Side-chain replacements in a minibinder for Rv1717

The target is beta-D-galactosidase Rv1717 from Actinomycetes.

Target sequence: MKLTRASQAPRYVAPAHHEVSTMRLQGREAGRTERFWVGLSVYRPGGTAEPAPTREETVYVVLDGELVVTVDGAETVLGWLDSVHLAKGELRSIHNRTDRQALLLVTVAHPVAEVA

Starting binder: MAEYRRLLRRYAREIARAARRGDERRARALFREIRRKLVKSSEQGRAFVDVAERALDRLRRAGEYRAARIFDEAYDPYSQ

Modelled complex:
């Protein structure tokens, strides 16, 4: 068992994110994990993630507030505890169109190691 | 889609060359250009990820680990 207290979770820089604070809860900077890492993204009012393809399979869960997730021009509004799955390579953007902060739990697969 | 993948492979070769020189800024700039100008759908996103991962694997198989790290780091900032 390895504990990360949210108040001590390492922060990281996510380029192409605007008015968004990002931290690792488990994996990468928060210690080694085998299959996936988990992060928390805090979207300030008006905060955005620019369109980018997911590198690996991704799940988003909204923990508080409301976020709009757009995939291939199709918008989906996520509220409290709503979740979406994104396959590897899906082109997504995210927008907090509200005047409240929103909390997004992010789970991303690690790249699959090559086997001989 | 074949012409699109050929264009992406040309970019990946330029990024790999920059990574071999240790030019992290150029590698990031080229990946940013692809993201901003060339990837407009999930179909293109899947093609981009496939081309990028194959290029990264080629660097690793060639034993070019420092270049592979630069390539991987330049590519990774856009996957959040």
């Amino acid at each position: 068992m390895k504990l990360t207290r949210a108040s001590q979770a390492p922060r990281y820089v996510a380029p192409a994110h605007h008015e968004v604070s990002t931290m690792r809860l488990q994996g990468r900077e928060a210690g080694r994990t085998e299959r996936f890492w988990v992060g928390l993204s805090v979207y300030r009012p008006g905060g955005t993630a620019e369109p980018a393809p997911t590198r690996e399979e991704t799940v988003y869960v909204v923990l508080d507030g409301e976020l709009v997730v757009t995939v291939d021009g199709a918008e989906t509004v996520l509220g409290w505890l709503d979740s979406v799955h994104l396959a590897k390579g899906e082109l997504r953007s995210i927008h907090n169109r509200t005047d409240r902060q929103a909390l997004l739990l992010v789970t991303v697969a690690h790249p699959v190691a090559e086997v001989a | 889609m074949a012409e699109y993948r050929r264009l992406l492979r040309r970019y990946a070769r330029e990024i790999a060359r920059a990574a071999r020189r240790g030019d992290e800024r150029r590698a990031r700039a080229l990946f940013r250009e692809i993201r901003r100008k060339l990837v407009k759908s999930s179909e293109q996103g899947r093609a981009f990820v496939d081309v990028a991962e194959r290029a990264l694997d080629r660097l690793r198989r060639a034993g070019e680990y420092r270049a592979a790290r630069i390539f991987d780091e330049a590519y990774d900032p856009y996957s959040q």

All structures and binding outcomes here are computed predictions, not laboratory measurements.

Trial 1, R35K+R46Y+R61K, is expected to hurt relative to the starting design, our initial baseline. In binder helix 2, Lys35 loses arginine's salt bridge to target Glu50. In helix 3, Tyr46 loses a backbone hydrogen bond to target Gly89, and Lys61 gives up a faint contact with Glu114. Any of these losses could contribute.

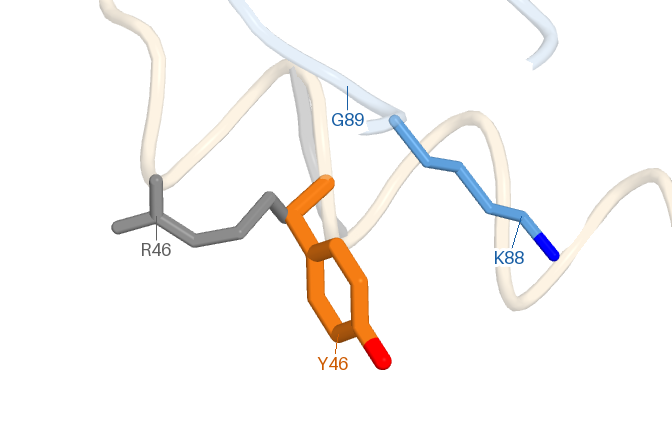
R46Y beside target Lys88 and Gly89, with the old side chain gray, the new one orange and target residues blue. These views use one predicted model apiece and draw its polar contacts as dashes; the discussion ignores those that don't recur across predictions.

Trial 2, R35W+V39M+Q80N, is expected to make little difference and is not kept. Trp35 trades the salt bridge for packing against target Pro53, while loop residue Met39 adds target Leu91. At the binder's tail, Asn80 loses a hydrogen bond to target Arg92. Added nonpolar contact may offset the polar losses.

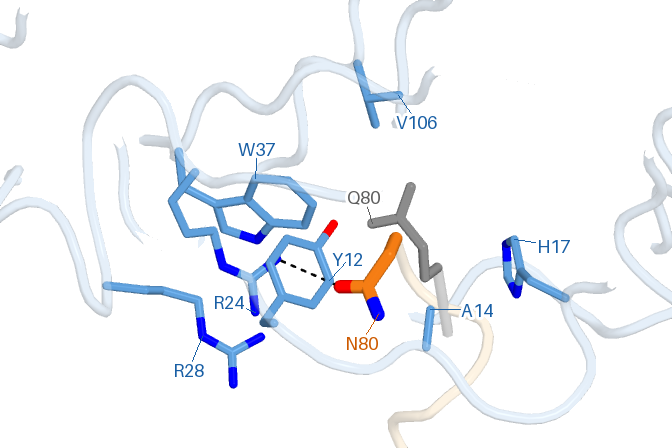
Q80N near target Tyr12, His17 and Arg24.

In trial 3, G45A+Y75K+Y78N is expected to hurt badly. No reliable pose emerges, so there are no new contacts to interpret. Previously, binder Gly45 lay near target Pro53 and Gly89, where a methyl group might crowd. Binder Tyr75, in helix 4, rested against target Arg55, which might repel lysine.

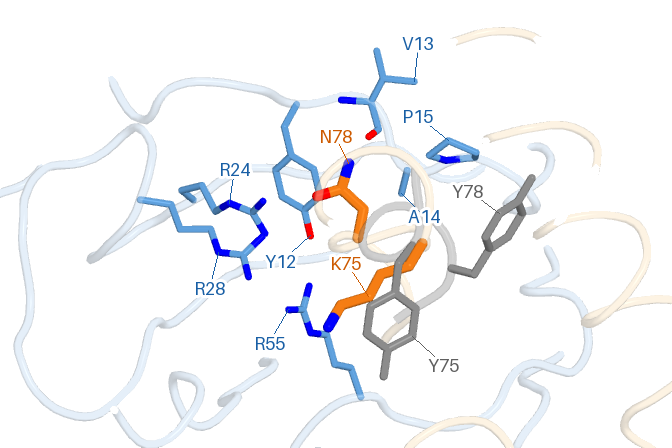
Y78N and Y75K laid onto the earlier pose, near target Pro15, Arg28 and Arg55.

Trial 4, F48K+L56M, is also expected to hurt badly, and its placement is uncertain. Binder Phe48 in helix 3 had covered target Pro53, while binder Leu56 only grazed target Arg55. A charge beside the nonpolar proline ring could be costly, though neither replacement is isolated.

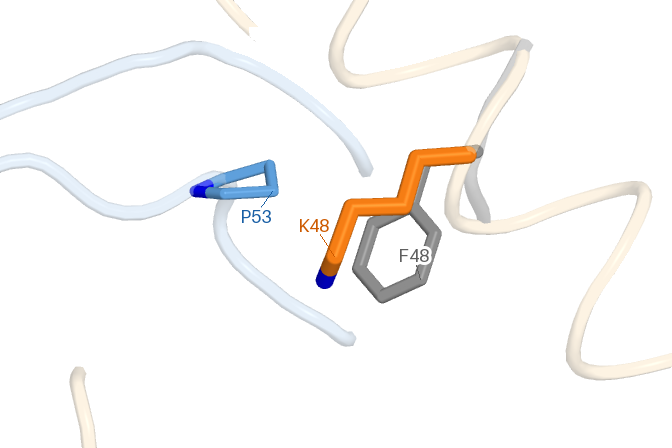
F48K beside target Pro53.

Trial 5 brings K40I+F48L, which is expected to hurt. Ile40 remains peripheral and Leu48 still meets target Pro53. However, binder Val39 moves from that proline to target Leu91, and binder Ser79 leaves target Arg55, suggesting an indirect cost.

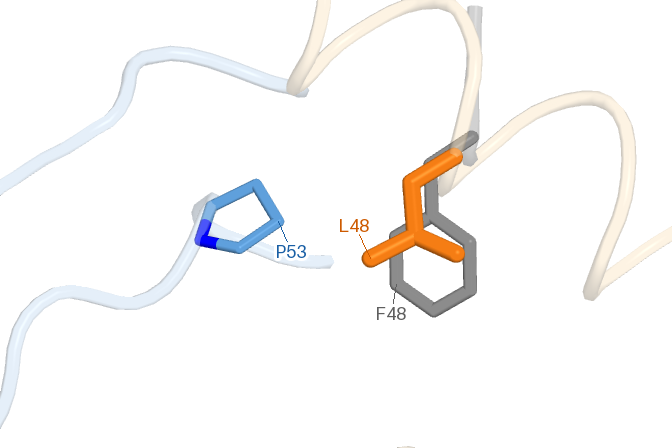
F48L beside target Pro53.

V39A+D76K, in trial 6, is expected to hurt. The shorter Ala39 no longer reaches target Pro53. Lys76 removes helix 4 salt bridges to target Arg28 and Arg55, and the pose shifts. A positive side chain probably suits this arginine-rich patch poorly.

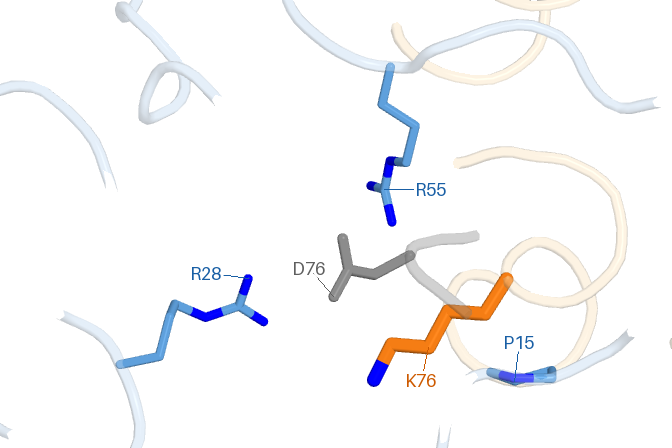
D76K near target Pro15, Arg28 and Arg55.

Trial 7, R46H+D72L+S79V, is expected to hurt. His46 preserves the backbone bond to target Gly89, but binder Leu72 cannot form aspartate's salt bridge to target Arg55. Binder Val79 and Tyr78 gain backbone hydrogen bonds to target Arg28, apparently without making up the difference.

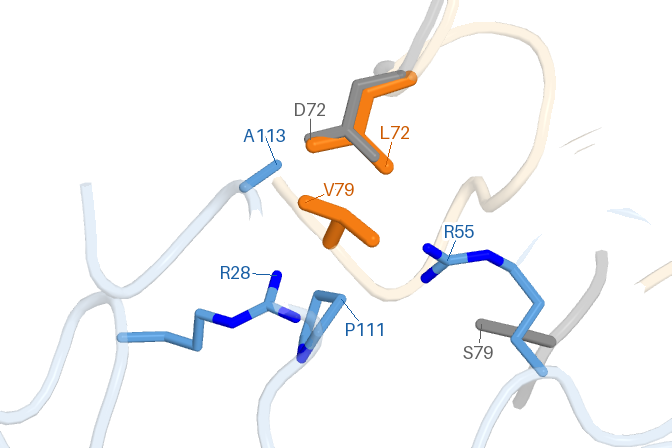
S79V and D72L near target Arg28 and Arg55, with the old binder laid onto the new pose.

Trial 8, E33Y+V39I+E53Y, is expected to help and becomes the baseline. Binder Glu53, in helix 3, had faced another negative charge, target Glu56. Tyrosine instead packs against and hydrogen-bonds to both target Arg55 and Glu56. Ile39 spans target Pro53 and Leu91, while Tyr33 makes no lasting contact. Reduced repulsion and fuller packing may both contribute.

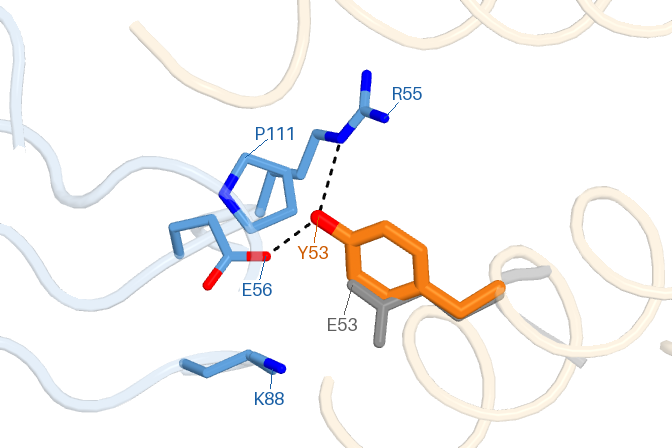
E53Y near target Arg55 and Glu56.

In trial 9, Y53E+D57E+P77L is expected to help, so all three carry forward. The restored Glu53 again neighbors target Glu56 but now forms a salt bridge with Lys88. Glu57 has no stable partner. Leu77 extends helix 4 packing from target Pro15 to Val13, and binder Gln80 gains hydrogen bonds to target His17 and Arg24. With so much changing, this does not show that glutamate beats tyrosine.

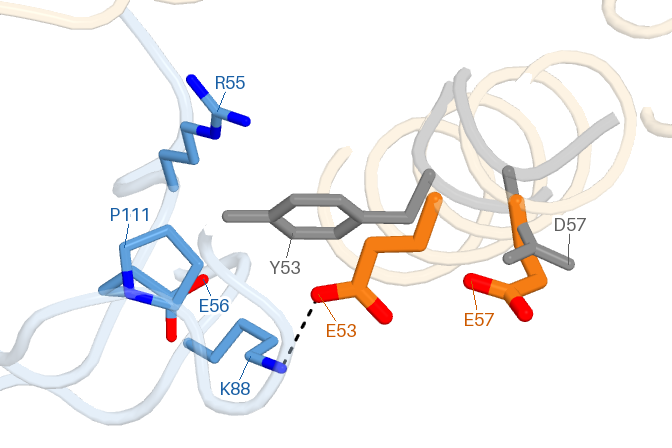
Y53E and D57E near target Arg55, Glu56 and Lys88.

Trial 10, I39V+R46H+E53V, is expected to hurt. Val39 loses target Leu91, Val53 loses the Lys88 salt bridge, and binder Asp76 loses its bridge to target Arg55. A hydrogen bond from His46 to the target's Lys88 backbone replaces the Gly89 bond but seems insufficient compensation.

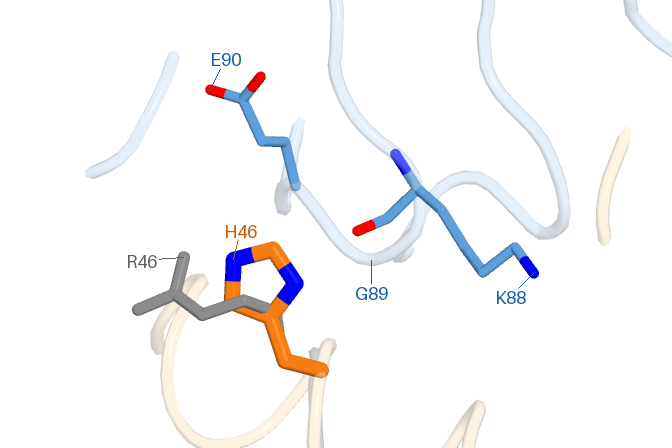
R46H beside target Lys88, Gly89 and Glu90.

I39E+F48W+R60L, trial 11, is expected to hurt considerably. Glu39 gives up isoleucine's packing against target Pro53 and Leu91, plausibly because a carboxylate suits that greasy surface poorly. Trp48 only brushes the proline and Leu60 has no regular target contact, though either could affect the binder's fold.

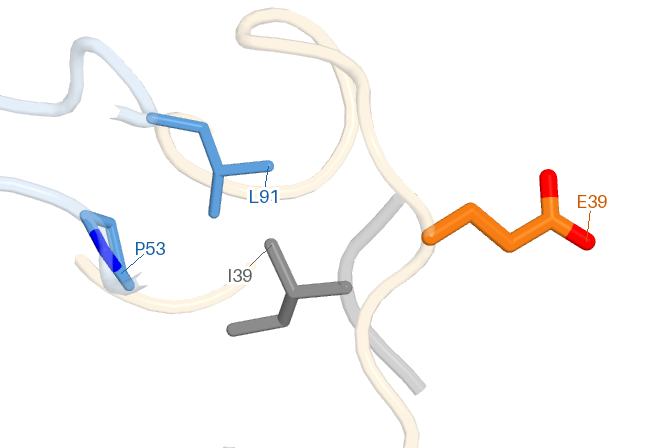
I39E beside target Pro53 and Leu91.

Trial 12 combines S41R+Y75I+Q80L and is expected to hurt. Arg41 stays marginal, and Ile75 still lies against target Arg55. Leu80 gains packing and a backbone bond to target Arg92 but drops the hydrogen bonds to His17 and Arg24. Those losses, or the accompanying shift in pose, may be responsible.

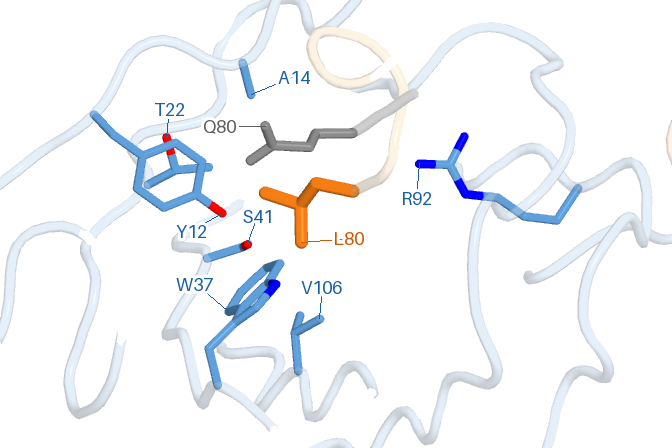
Q80L near target Tyr12, Thr22 and Arg92.

Trial 13, R35E+G45A+R46I, is expected to hurt severely. Glu35 switches its salt bridge from target Glu50 to Arg55, and Ile46 loses the backbone bond to Gly89. Ala45 now presses against target Pro53 and Gly89, which could reflect crowding where glycine allowed a close approach.

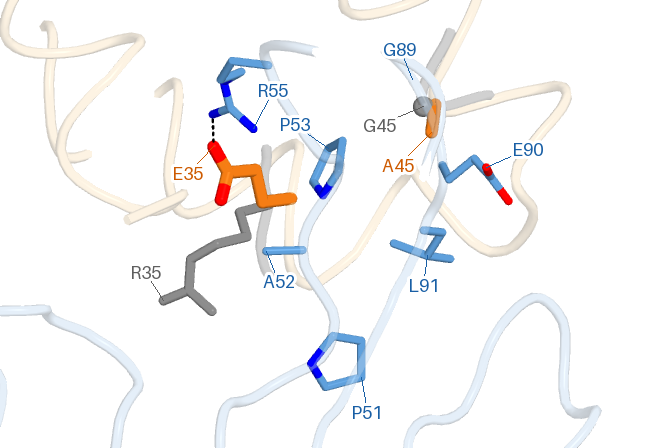
R35E and G45A near target Pro53, Arg55 and Gly89.

In trial 14, V49E+R60E+Y75D is expected to hurt greatly. Glu49, in helix 3, leaves target Lys88 for Arg55, with which Asp75 also forms a salt bridge. Meanwhile, binder Arg35 loses target Glu50, and binder Arg46 loses its bond to target Gly89. Gathering more acids around one arginine may disturb the wider interface.

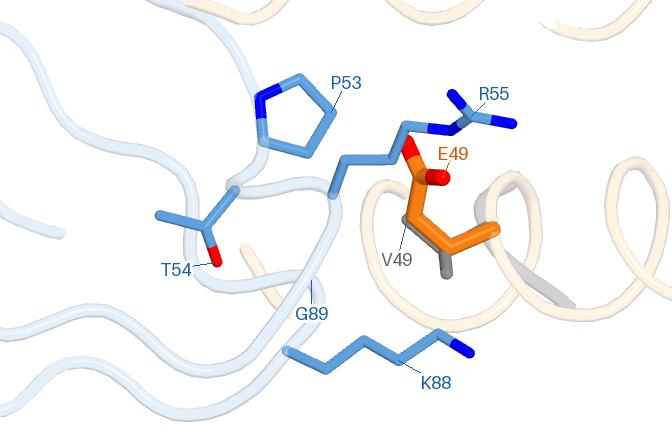
V49E near target Arg55 and Lys88.

Little change is expected from trial 15, A2S+F48Q+Q80H, and the baseline stands. Ser2, in helix 1, has no target partner, and Gln48 removes an already faint contact with target Pro53. His80 loses the bonds to target His17 and Arg24, suggesting that their loss alone does not explain trial 12.

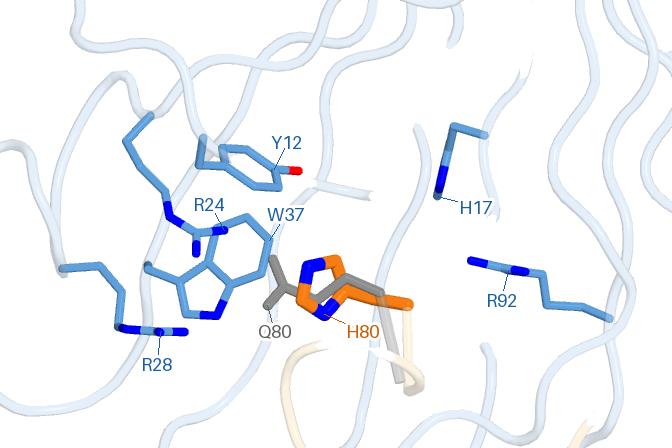
Q80H near target Tyr12, His17 and Arg24.

Trial 16, R35K+E53Q, is expected to be roughly neutral and is not adopted. Unlike in trial 1, Lys35 retains the salt bridge to target Glu50, so lysine can apparently serve here. Gln53 sheds both attraction to target Lys88 and repulsion from Glu56, effects that may cancel.

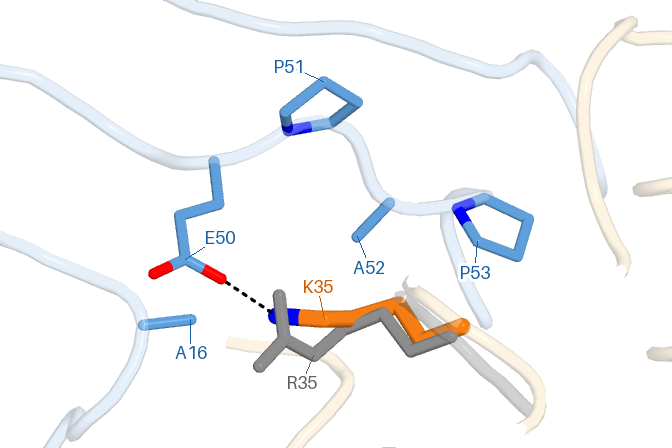
R35K near target Glu50 and Ala52.

S41T+S42V+Y75F, in trial 17, is expected to hurt badly. Binder Ser42, at the start of helix 3, had used its hydroxyl to bond with target Asp72 and the Leu91 backbone. Valine can do neither. Thr41 and Phe75 keep their predecessors' contacts, making the hydroxyl the likeliest explanation, although contacts also change elsewhere.

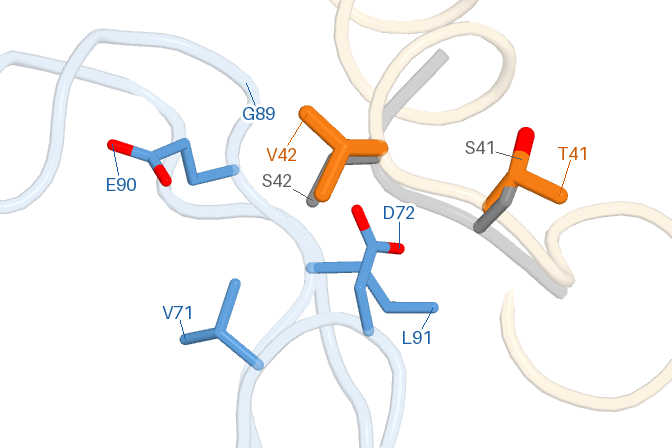
S42V and S41T near target Asp72, Glu90 and Leu91.

Trial 18, E53Y+E57W, is expected to help, and both replacements are kept. Tyr53 exchanges the salt bridge to target Lys88 for hydrogen bonds to Arg55 and Glu56, and packs against Arg55 and Pro111. One helical turn along, Trp57 reaches target Glu114, which also gains a salt bridge from binder Arg61. Replacing two acids with aromatic rings plausibly adds contact surface while easing repulsion.

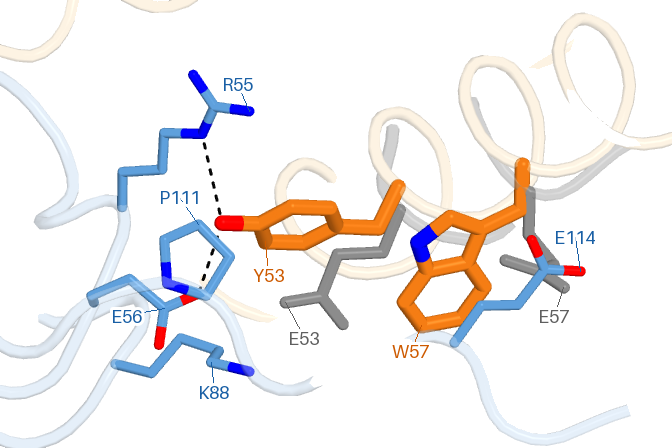
E53Y and E57W near target Arg55, Glu56, Pro111 and Glu114.

This is the best design overall, carrying E33Y+V39I+E53Y+D57W+P77L relative to the start, and it is predicted to bind far better than the original.

Final binder: MAEYRRLLRRYAREIARAARRGDERRARALFRYIRRKLIKSSEQGRAFVDVAYRALWRLRRAGEYRAARIFDEAYDLYSQ

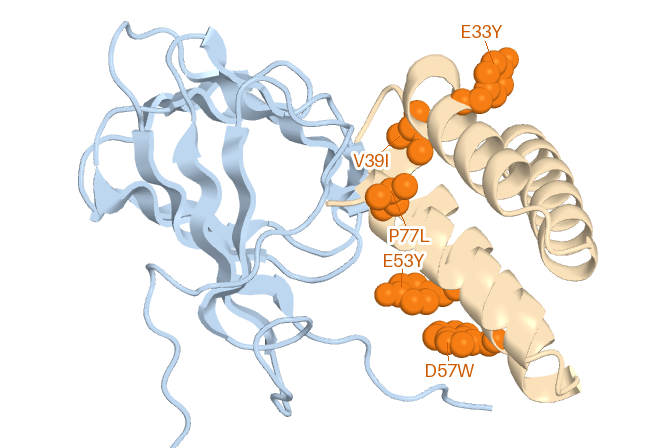
The final complex, with the target pale blue, the binder pale orange and side chains that differ from the start as orange spheres.

The predictions favor a binder with a sizable nonpolar residue, such as Ile39, across target Pro53 and Leu91. Nearby, they favor a small hydroxyl, binder Ser42, for target Asp72 and Leu91, and a backbone bond from binder position 46 to target Gly89. The aromatic pair Tyr53 and Trp57 suits target Arg55, Glu56, Pro111 and Glu114, while binder Val49, Tyr75 and Leu77 supply packing against target Lys88, Arg55 and Pro15, respectively. Favored charges are complementary: positive at binder position 35 for target Glu50, and negative at binder positions 72 and 76 for target Arg55 and Arg28.

The predictions argue against charge at binder positions 39, 48, 49 and 75, reversed charge at 35 or 76, enlarging Gly45, and removing the Ser42 hydroxyl. Because every trial combines replacements, these single-position preferences remain inferences.